Design review of a minibinder against a bacterial DUF4170 protein

The target is a bacterial DUF4170 domain-containing protein, and the sequence used here may be a single domain of it.

Target sequence: MTERFWIVGGEYVDTRFEQLIEQTRQVLGPFSCYQQARKTWRELAEATRSNCTARFSIAREPLAAVSQ

The binder is a 93-residue minibinder with three helices, starting from this sequence: NNFDFEFEDEFTKFKDKVLQKVERILKKRGVSEEEQKRILNLLNFILFEYLDQESVSLSAFVKFYKKRGKKLKKKFSLSDEEIKLAYSLLKEQ

Structure prediction before any mutation:
Amino acid sequence: MTERFWIVGGEYVDTRFEQLIEQTRQVLGPFSCYQQARKTWRELAEATRSNCTARFSIAREPLAAVSQ
Amino acid sequence: NNFDFEFEDEFTKFKDKVLQKVERILKKRGVSEEEQKRILNLLNFILFEYLDQESVSLSAFVKFYKKRGKKLKKKFSLSDEEIKLAYSLLKEQ
Repeated sequence: MTERFWIVGGEYVDTRFEQLIEQTRQVLGPFSCYQQARKTWRELAEATRSNCTARFSIAREPLAAVSQ
Repeated sequence: NNFDFEFEDEFTKFKDKVLQKVERILKKRGVSEEEQKRILNLLNFILFEYLDQESVSLSAFVKFYKKRGKKLKKKFSLSDEEIKLAYSLLKEQ
């Protein structure tokens, strides 16, 4: 079994990035490797560069997670 | 799905430091939330342009901002005074 990567994020209330505006939430993936996830993450970050409250992060899904 | 880990790089950490510094000072000075947002949007945009070209250095970014900020004034609906204010806040310790 292999790890999976996801991109999660959206627009936050402010630049403290503590409270996501739920209707803007985006989840992309799964990606089979980190480099693919990072490439897509970079494209999203650049596409939203005029919005200082937009943020996206790469999340790693644990290997062999039964709950999945 | 539940996620166990998030990954952040040095670019994101540097950007957060710059934006949070400026935001903190703008709030202290009583700048309106709308004006704060426009200034921070400009800085975020220039930070992305900067990090394609240079290392993560505040002093180098301040020099880059000086060249670029005024040219983006209209895009972010800012005055000359606001461009100068952002510059001075970037230099403030």

The site runs along a target helix bearing Y34, R38, W41, R42, A45 and E46, through a loop from R49 to T53, and into a strand carrying R55 and I58. A second loop contributes T15, R16 and F17. All structures and all statements about binding here come from computation, and none rests on an experiment.

In the starting design, binder helix 2 lies against the target's R49 to T53 loop, using K37, L40, N41, N44, F45 and F48. On binder helix 1, E8 and D16 form salt bridges with target R55, and D9 forms one with target R38. Binder D52 pairs with target R42. Each mutant is made from the running best and compared with it.

L40I, in binder helix 2, is predicted to be severely damaging. The leucine rests against target C52, whereas the isoleucine mutant cannot be placed on the target reliably. The two side chains are equal in size, but isoleucine branches next to the backbone, which may spoil the local fit or the helix itself. L40 stays.

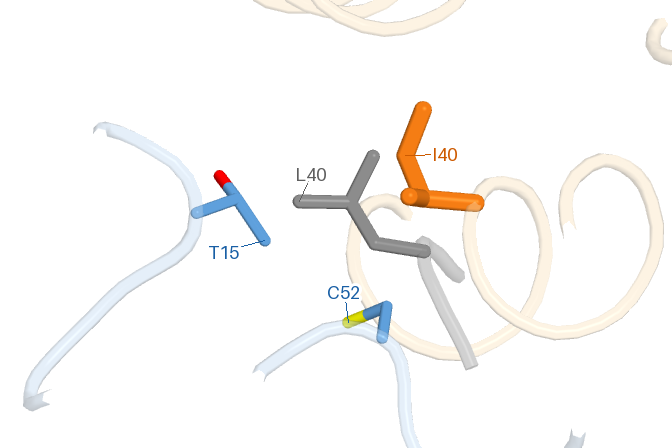
Binder L40I beside target T15 and C52, with the old side chain in gray, the new one in orange and target residues in blue. The close-ups each come from a single predicted structure, whose polar contacts are dashed; the text counts only contacts that most of the models share.

The combination of E8L, D16S and N41F is computed to be strongly unfavorable and is dropped. It removes both binder acids that pair with target R55. It also puts a bulky ring in place of N41, which touches target S50 and hydrogen bonds to the backbone of C52. No dependable pose emerges. Lost charge pairing and crowding at the loop are both plausible causes, but their effects cannot be separated.

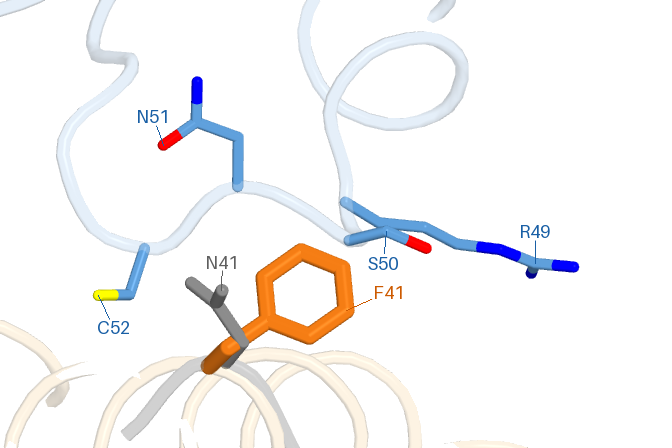
Binder N41F near target R49, S50, N51 and C52, with the mutant laid onto the earlier pose.

With N44D in helix 2, predicted affinity is far lower. Binder N44 hydrogen bonds to the backbone of target R49 and lies against C52, while the mutant has no well-defined placement. Aspartate keeps the shape of asparagine but trades its hydrogen bond donor for a negative charge, probably a poor match for backbone carbonyls in the loop. N44 is retained.

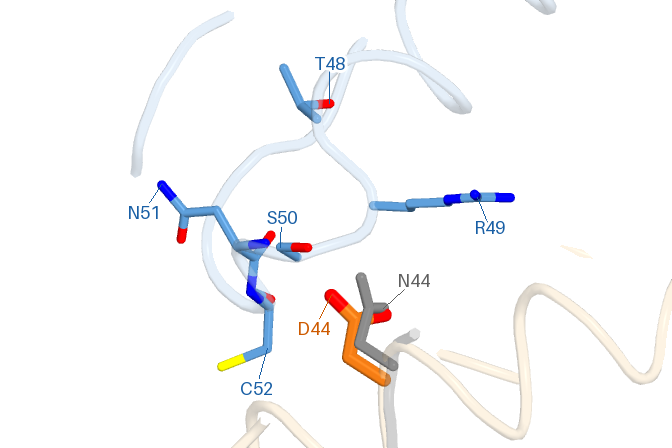
Binder N44D and target T48 through C52, with the mutant laid onto the earlier pose.

F45V, also in helix 2, is predicted to be tolerated, with no clear gain, and is not adopted. Valine still touches target R49 and S50, although the backbone hydrogen bond to R49 is gone. Elsewhere, binder L51 gains contact with target R42 and binder F76 loses target S50. The aromatic ring appears dispensable.

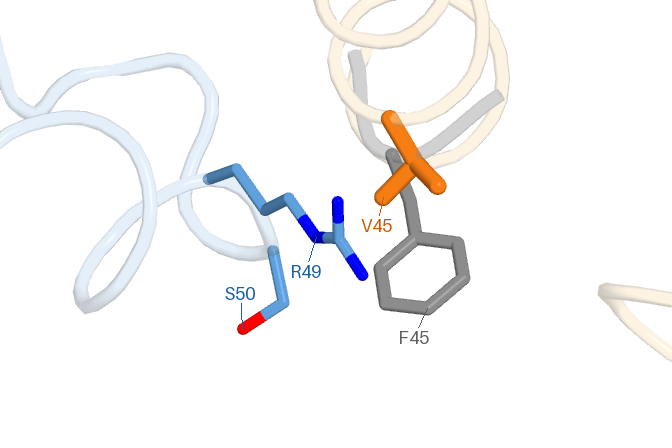
Binder F45V beside target R49 and S50.

F7M, in the binder's N-terminal loop, is superior by the score and becomes the running best. Neither phenylalanine nor methionine holds a consistent contact with the target in this comparison, so the contacts do not explain the improvement.

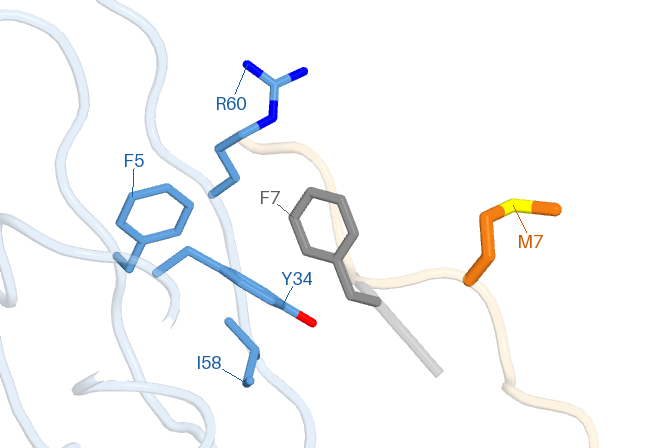
Binder F7M with target F5, Y34, I58 and R60.

Together, E8D, E23Q and F76N are predicted to be very damaging, and none is kept. Binder D8 preserves the salt bridge to target R55 and adds a hydrogen bond to S57. Binder Q23 keeps the hydrogen bond to target T15 and removes a like charge near D14. In helix 3, however, N76 gives up the contact with target S50. The binder's N-terminal loop also loses its links from D4 to target R60 and from E6 to target I58. These losses may outweigh the sensible local chemistry, though no single substitution can be blamed.

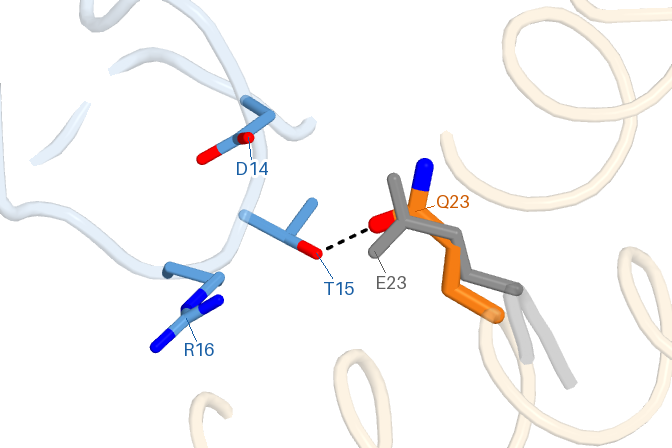
Binder E23Q near target D14, T15 and R16.

N2Q leaves predicted affinity about the same, and the running best stands. At the binder's N-terminus, asparagine only grazes target R60, E61 and P62, and glutamine grazes the latter two. A slightly longer amide seems to matter little this far out.

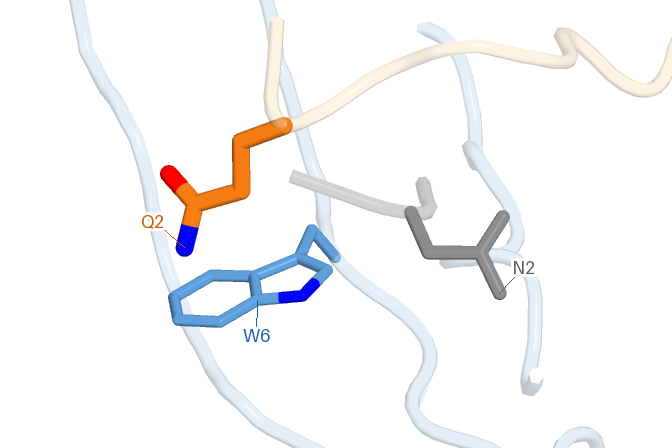
Binder N2Q and target W6, with the old binder laid onto the new pose.

F48V, in helix 2, is predicted to be highly advantageous and joins F7M in the running best. Phenylalanine lies against target A45 and R49; valine keeps both and adds E46. The pose shifts, bringing binder D9 and F11 onto target W41 and binder L19 onto target F17. In exchange, binder D4 loses target R60 and binder F5 loses target V8. A reasonable inference is that the large ring props the binder away, while valine lets helix 1 settle onto the target's aromatic side chains.

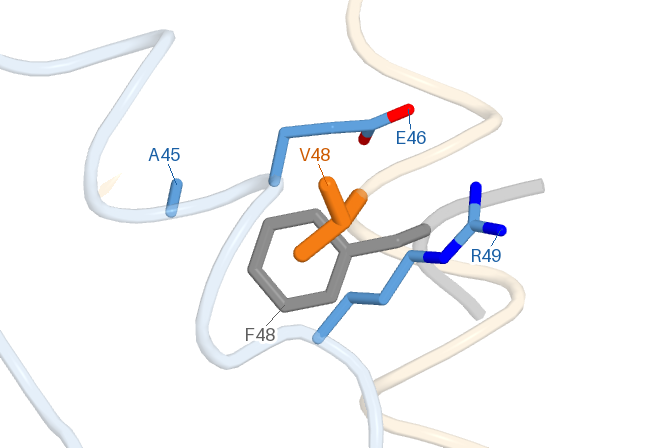
Binder F48V with target A45, E46 and R49.

The neighboring substitution E49A is computed to be neutral and is left behind. Neither side chain at binder position 49 makes a lasting target contact in this pose, which fits the lack of effect.

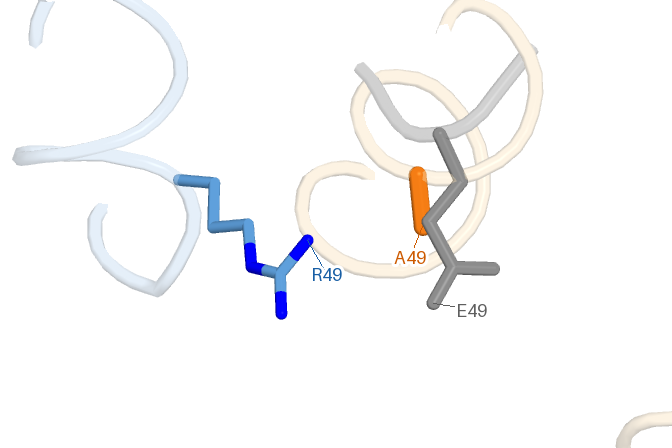
Binder E49A near target R49.

E8A, in helix 1, is level with the running best by the score and does not replace it. In the shifted pose, binder E8 no longer pairs with target R55 and only brushes I58. Alanine sits against I58 and makes a backbone hydrogen bond with it, while binder T12 picks up target S57. The acid seems unnecessary here, but the added contacts bring no clear benefit.

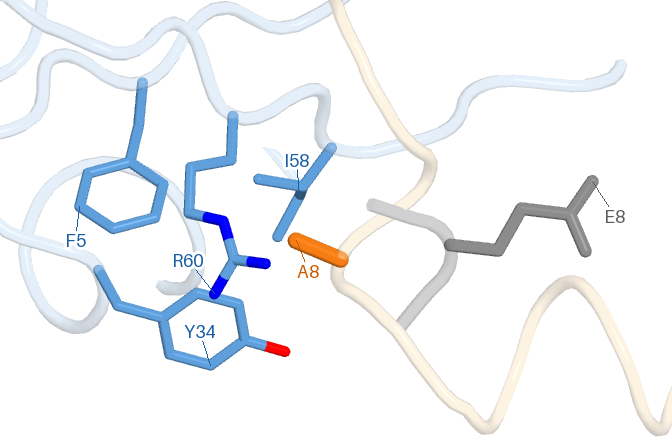
Binder E8A with target F5, Y34, I58 and R60, the old binder being laid onto the new pose.

N41H is predicted to be tolerated, without improving on the running best. Like asparagine, histidine hydrogen bonds to the backbone of target C52. It also bonds to the backbone of S50 and touches N51 and C52. This helix 2 position can apparently take a larger polar group that still engages the loop's backbone. N41 stays.

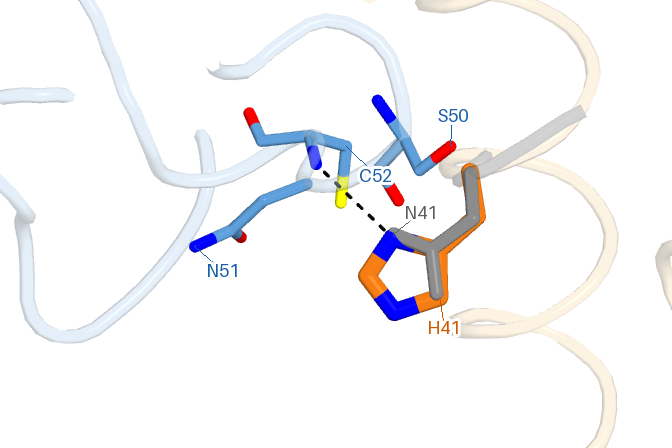
Binder N41H beside target S50, N51 and C52.

Predicted affinity is essentially unchanged by F3Y in the N-terminal loop, and F3 is kept. Both rings lean on target E61, and the added hydroxyl finds no steady hydrogen bond partner on the target.

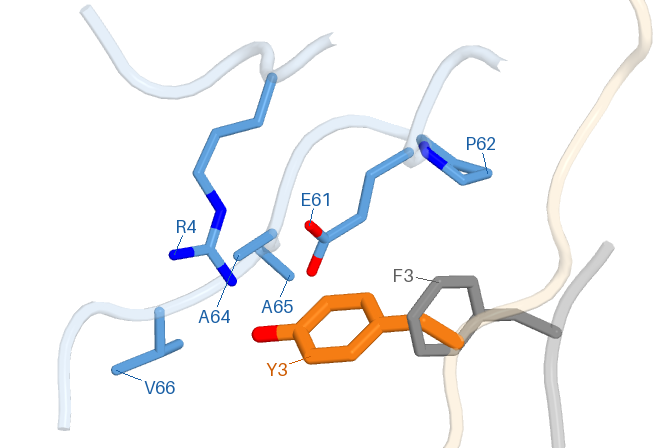
Binder F3Y among target residues including R4, E61 and P62.

D52S, in the loop after helix 2, is computed to be unfavorable and is rejected. Aspartate forms a salt bridge with target R42, whereas serine makes only glancing contact with R42 and E46. Binder L51 also loses target W41 and R42, and binder D9 loses W41, although binder F11 gains target R38. The negative charge probably helps hold this end of the binder against the target helix.

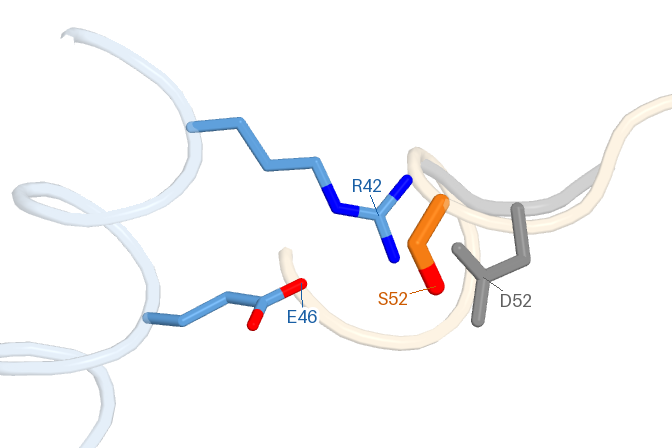
Binder D52S with target R42 and E46.

M7S is predicted to make little difference, so the running best keeps methionine. In the current pose, binder M7 contacts target Y34 and R60 and shares a backbone hydrogen bond with I58. Serine merely skims Y34. Those methionine contacts therefore seem to contribute little overall.

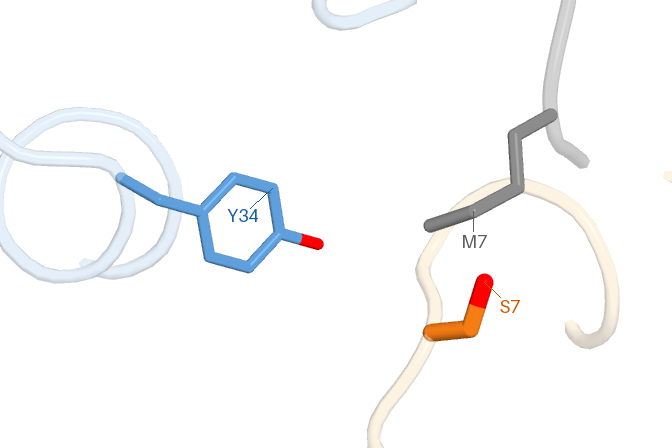
Binder M7S near target Y34, with the old binder laid onto the new pose.

N44D, now made alongside the inherited F7M and F48V, is far inferior by the score and is discarded. Asparagine still bonds to the backbone of target R49 and touches C52, and aspartate again leaves the complex without a trustworthy pose. The same result on two backgrounds strengthens the inference that this spot needs a neutral hydrogen bond donor.

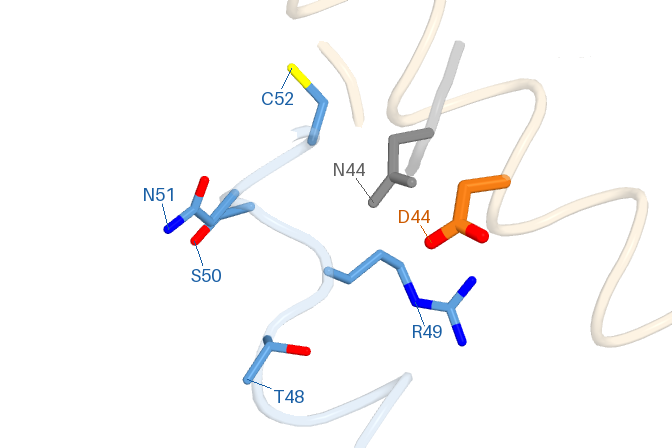
Binder N44D beside target T48, R49, S50, N51 and C52.

D52E is predicted to be tolerated but is not carried forward. The salt bridge to target R42 gives way to a marginal contact. Since glutamate is accepted where serine is not, a negative charge near this arginine-rich helix may matter more than the exact geometry of the pair.

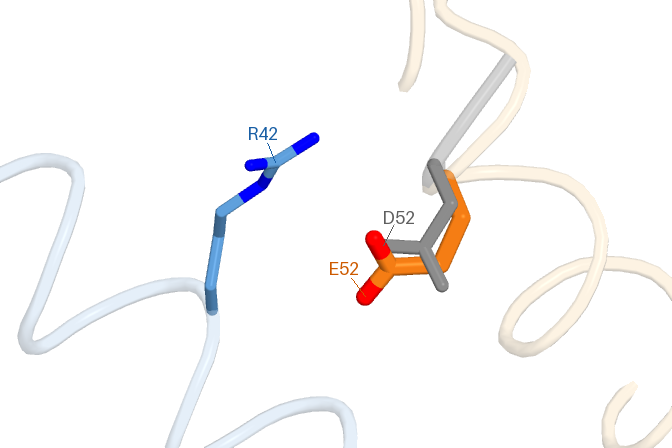
Binder D52E and target R42.

Combining M7S, E8A and L51E is computed to be favorable, and all three enter the running best. Binder L51, in helix 2, touches target W41 and R42; glutamate keeps the W41 contact and forms salt bridges with both R38 and R42. Binder A8, replacing a glutamate that hardly reaches the target, nestles against W41 and I58 and makes a backbone hydrogen bond to Y34. Binder S7 trades the methionine's contacts for a light touch on target Y34 and R38.

The pose shifts again, adding backbone hydrogen bonds from binder F5 and E6 to target R38 and from binder V48 to target R42, while binder D9 leaves W41. The new charge pairing is an attractive explanation, since M7S and E8A are each neutral alone. However, L51E is never tested alone, and the smaller residues may be what permits the shift, so the gain belongs to the set.

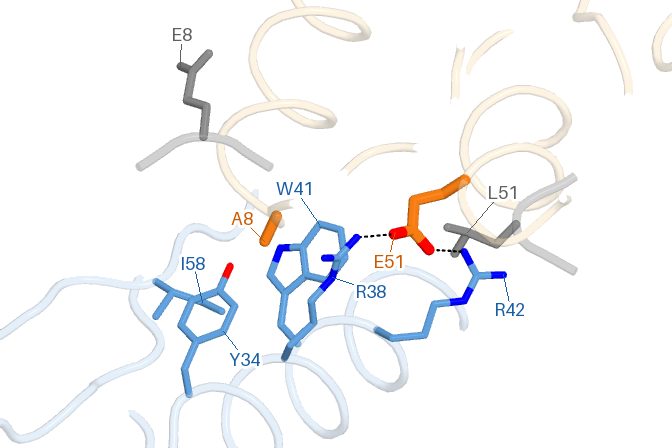
Binder E8A and L51E with target Y34, R38, W41, R42 and I58, the old binder being laid onto the new pose.

This mutant is the best design overall. It differs from the start by F7S, E8A, F48V and L51E, its predicted affinity is far higher than the start's, and its interface is modelled with confidence.

Final sequence: NNFDFESADEFTKFKDKVLQKVERILKKRGVSEEEQKRILNLLNFILVEYEDQESVSLSAFVKFYKKRGKKLKKKFSLSDEEIKLAYSLLKEQ

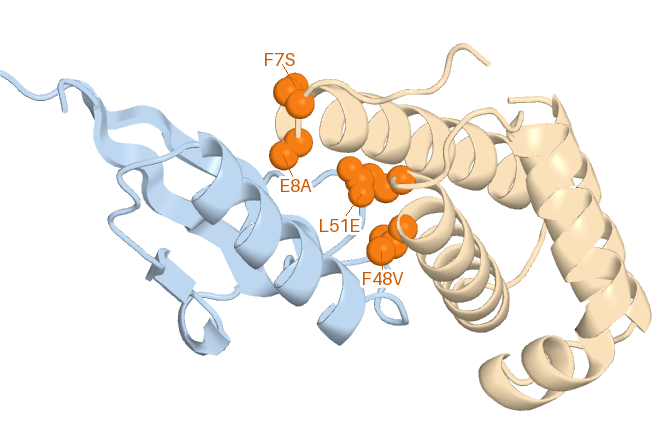
The whole final complex, with the target in pale blue, the binder in pale orange and the side chains of F7S, E8A, F48V and L51E as orange spheres.

The predictions favor a binder that fits the target's R49 to C52 loop closely. That means leucine at binder position 40, asparagine at 44, and a hydrogen bonding side chain such as asparagine or histidine at 41. Against the target helix, they favor a compact hydrophobic residue at binder position 48, over target A45, and an acid at 52, near target R42. Glutamate at 51, facing target R38 and R42, is favored in the company of small residues at 7 and 8. In the final model, binder A8, F11 and L19 cover target W41, I58 and F17, and binder D16 pairs with target R55, though positions 11, 16 and 19 are not tested individually.

Binder positions 2, 3, 45 and 49 accept the substitutions tried. The predictions argue against isoleucine at 40, aspartate at 44, a return to the bulky phenylalanine at 48 and loss of the charge at 52. They also advise caution with the sets E8L, D16S and N41F, and E8D, E23Q and F76N, where the source of the harm is unresolved.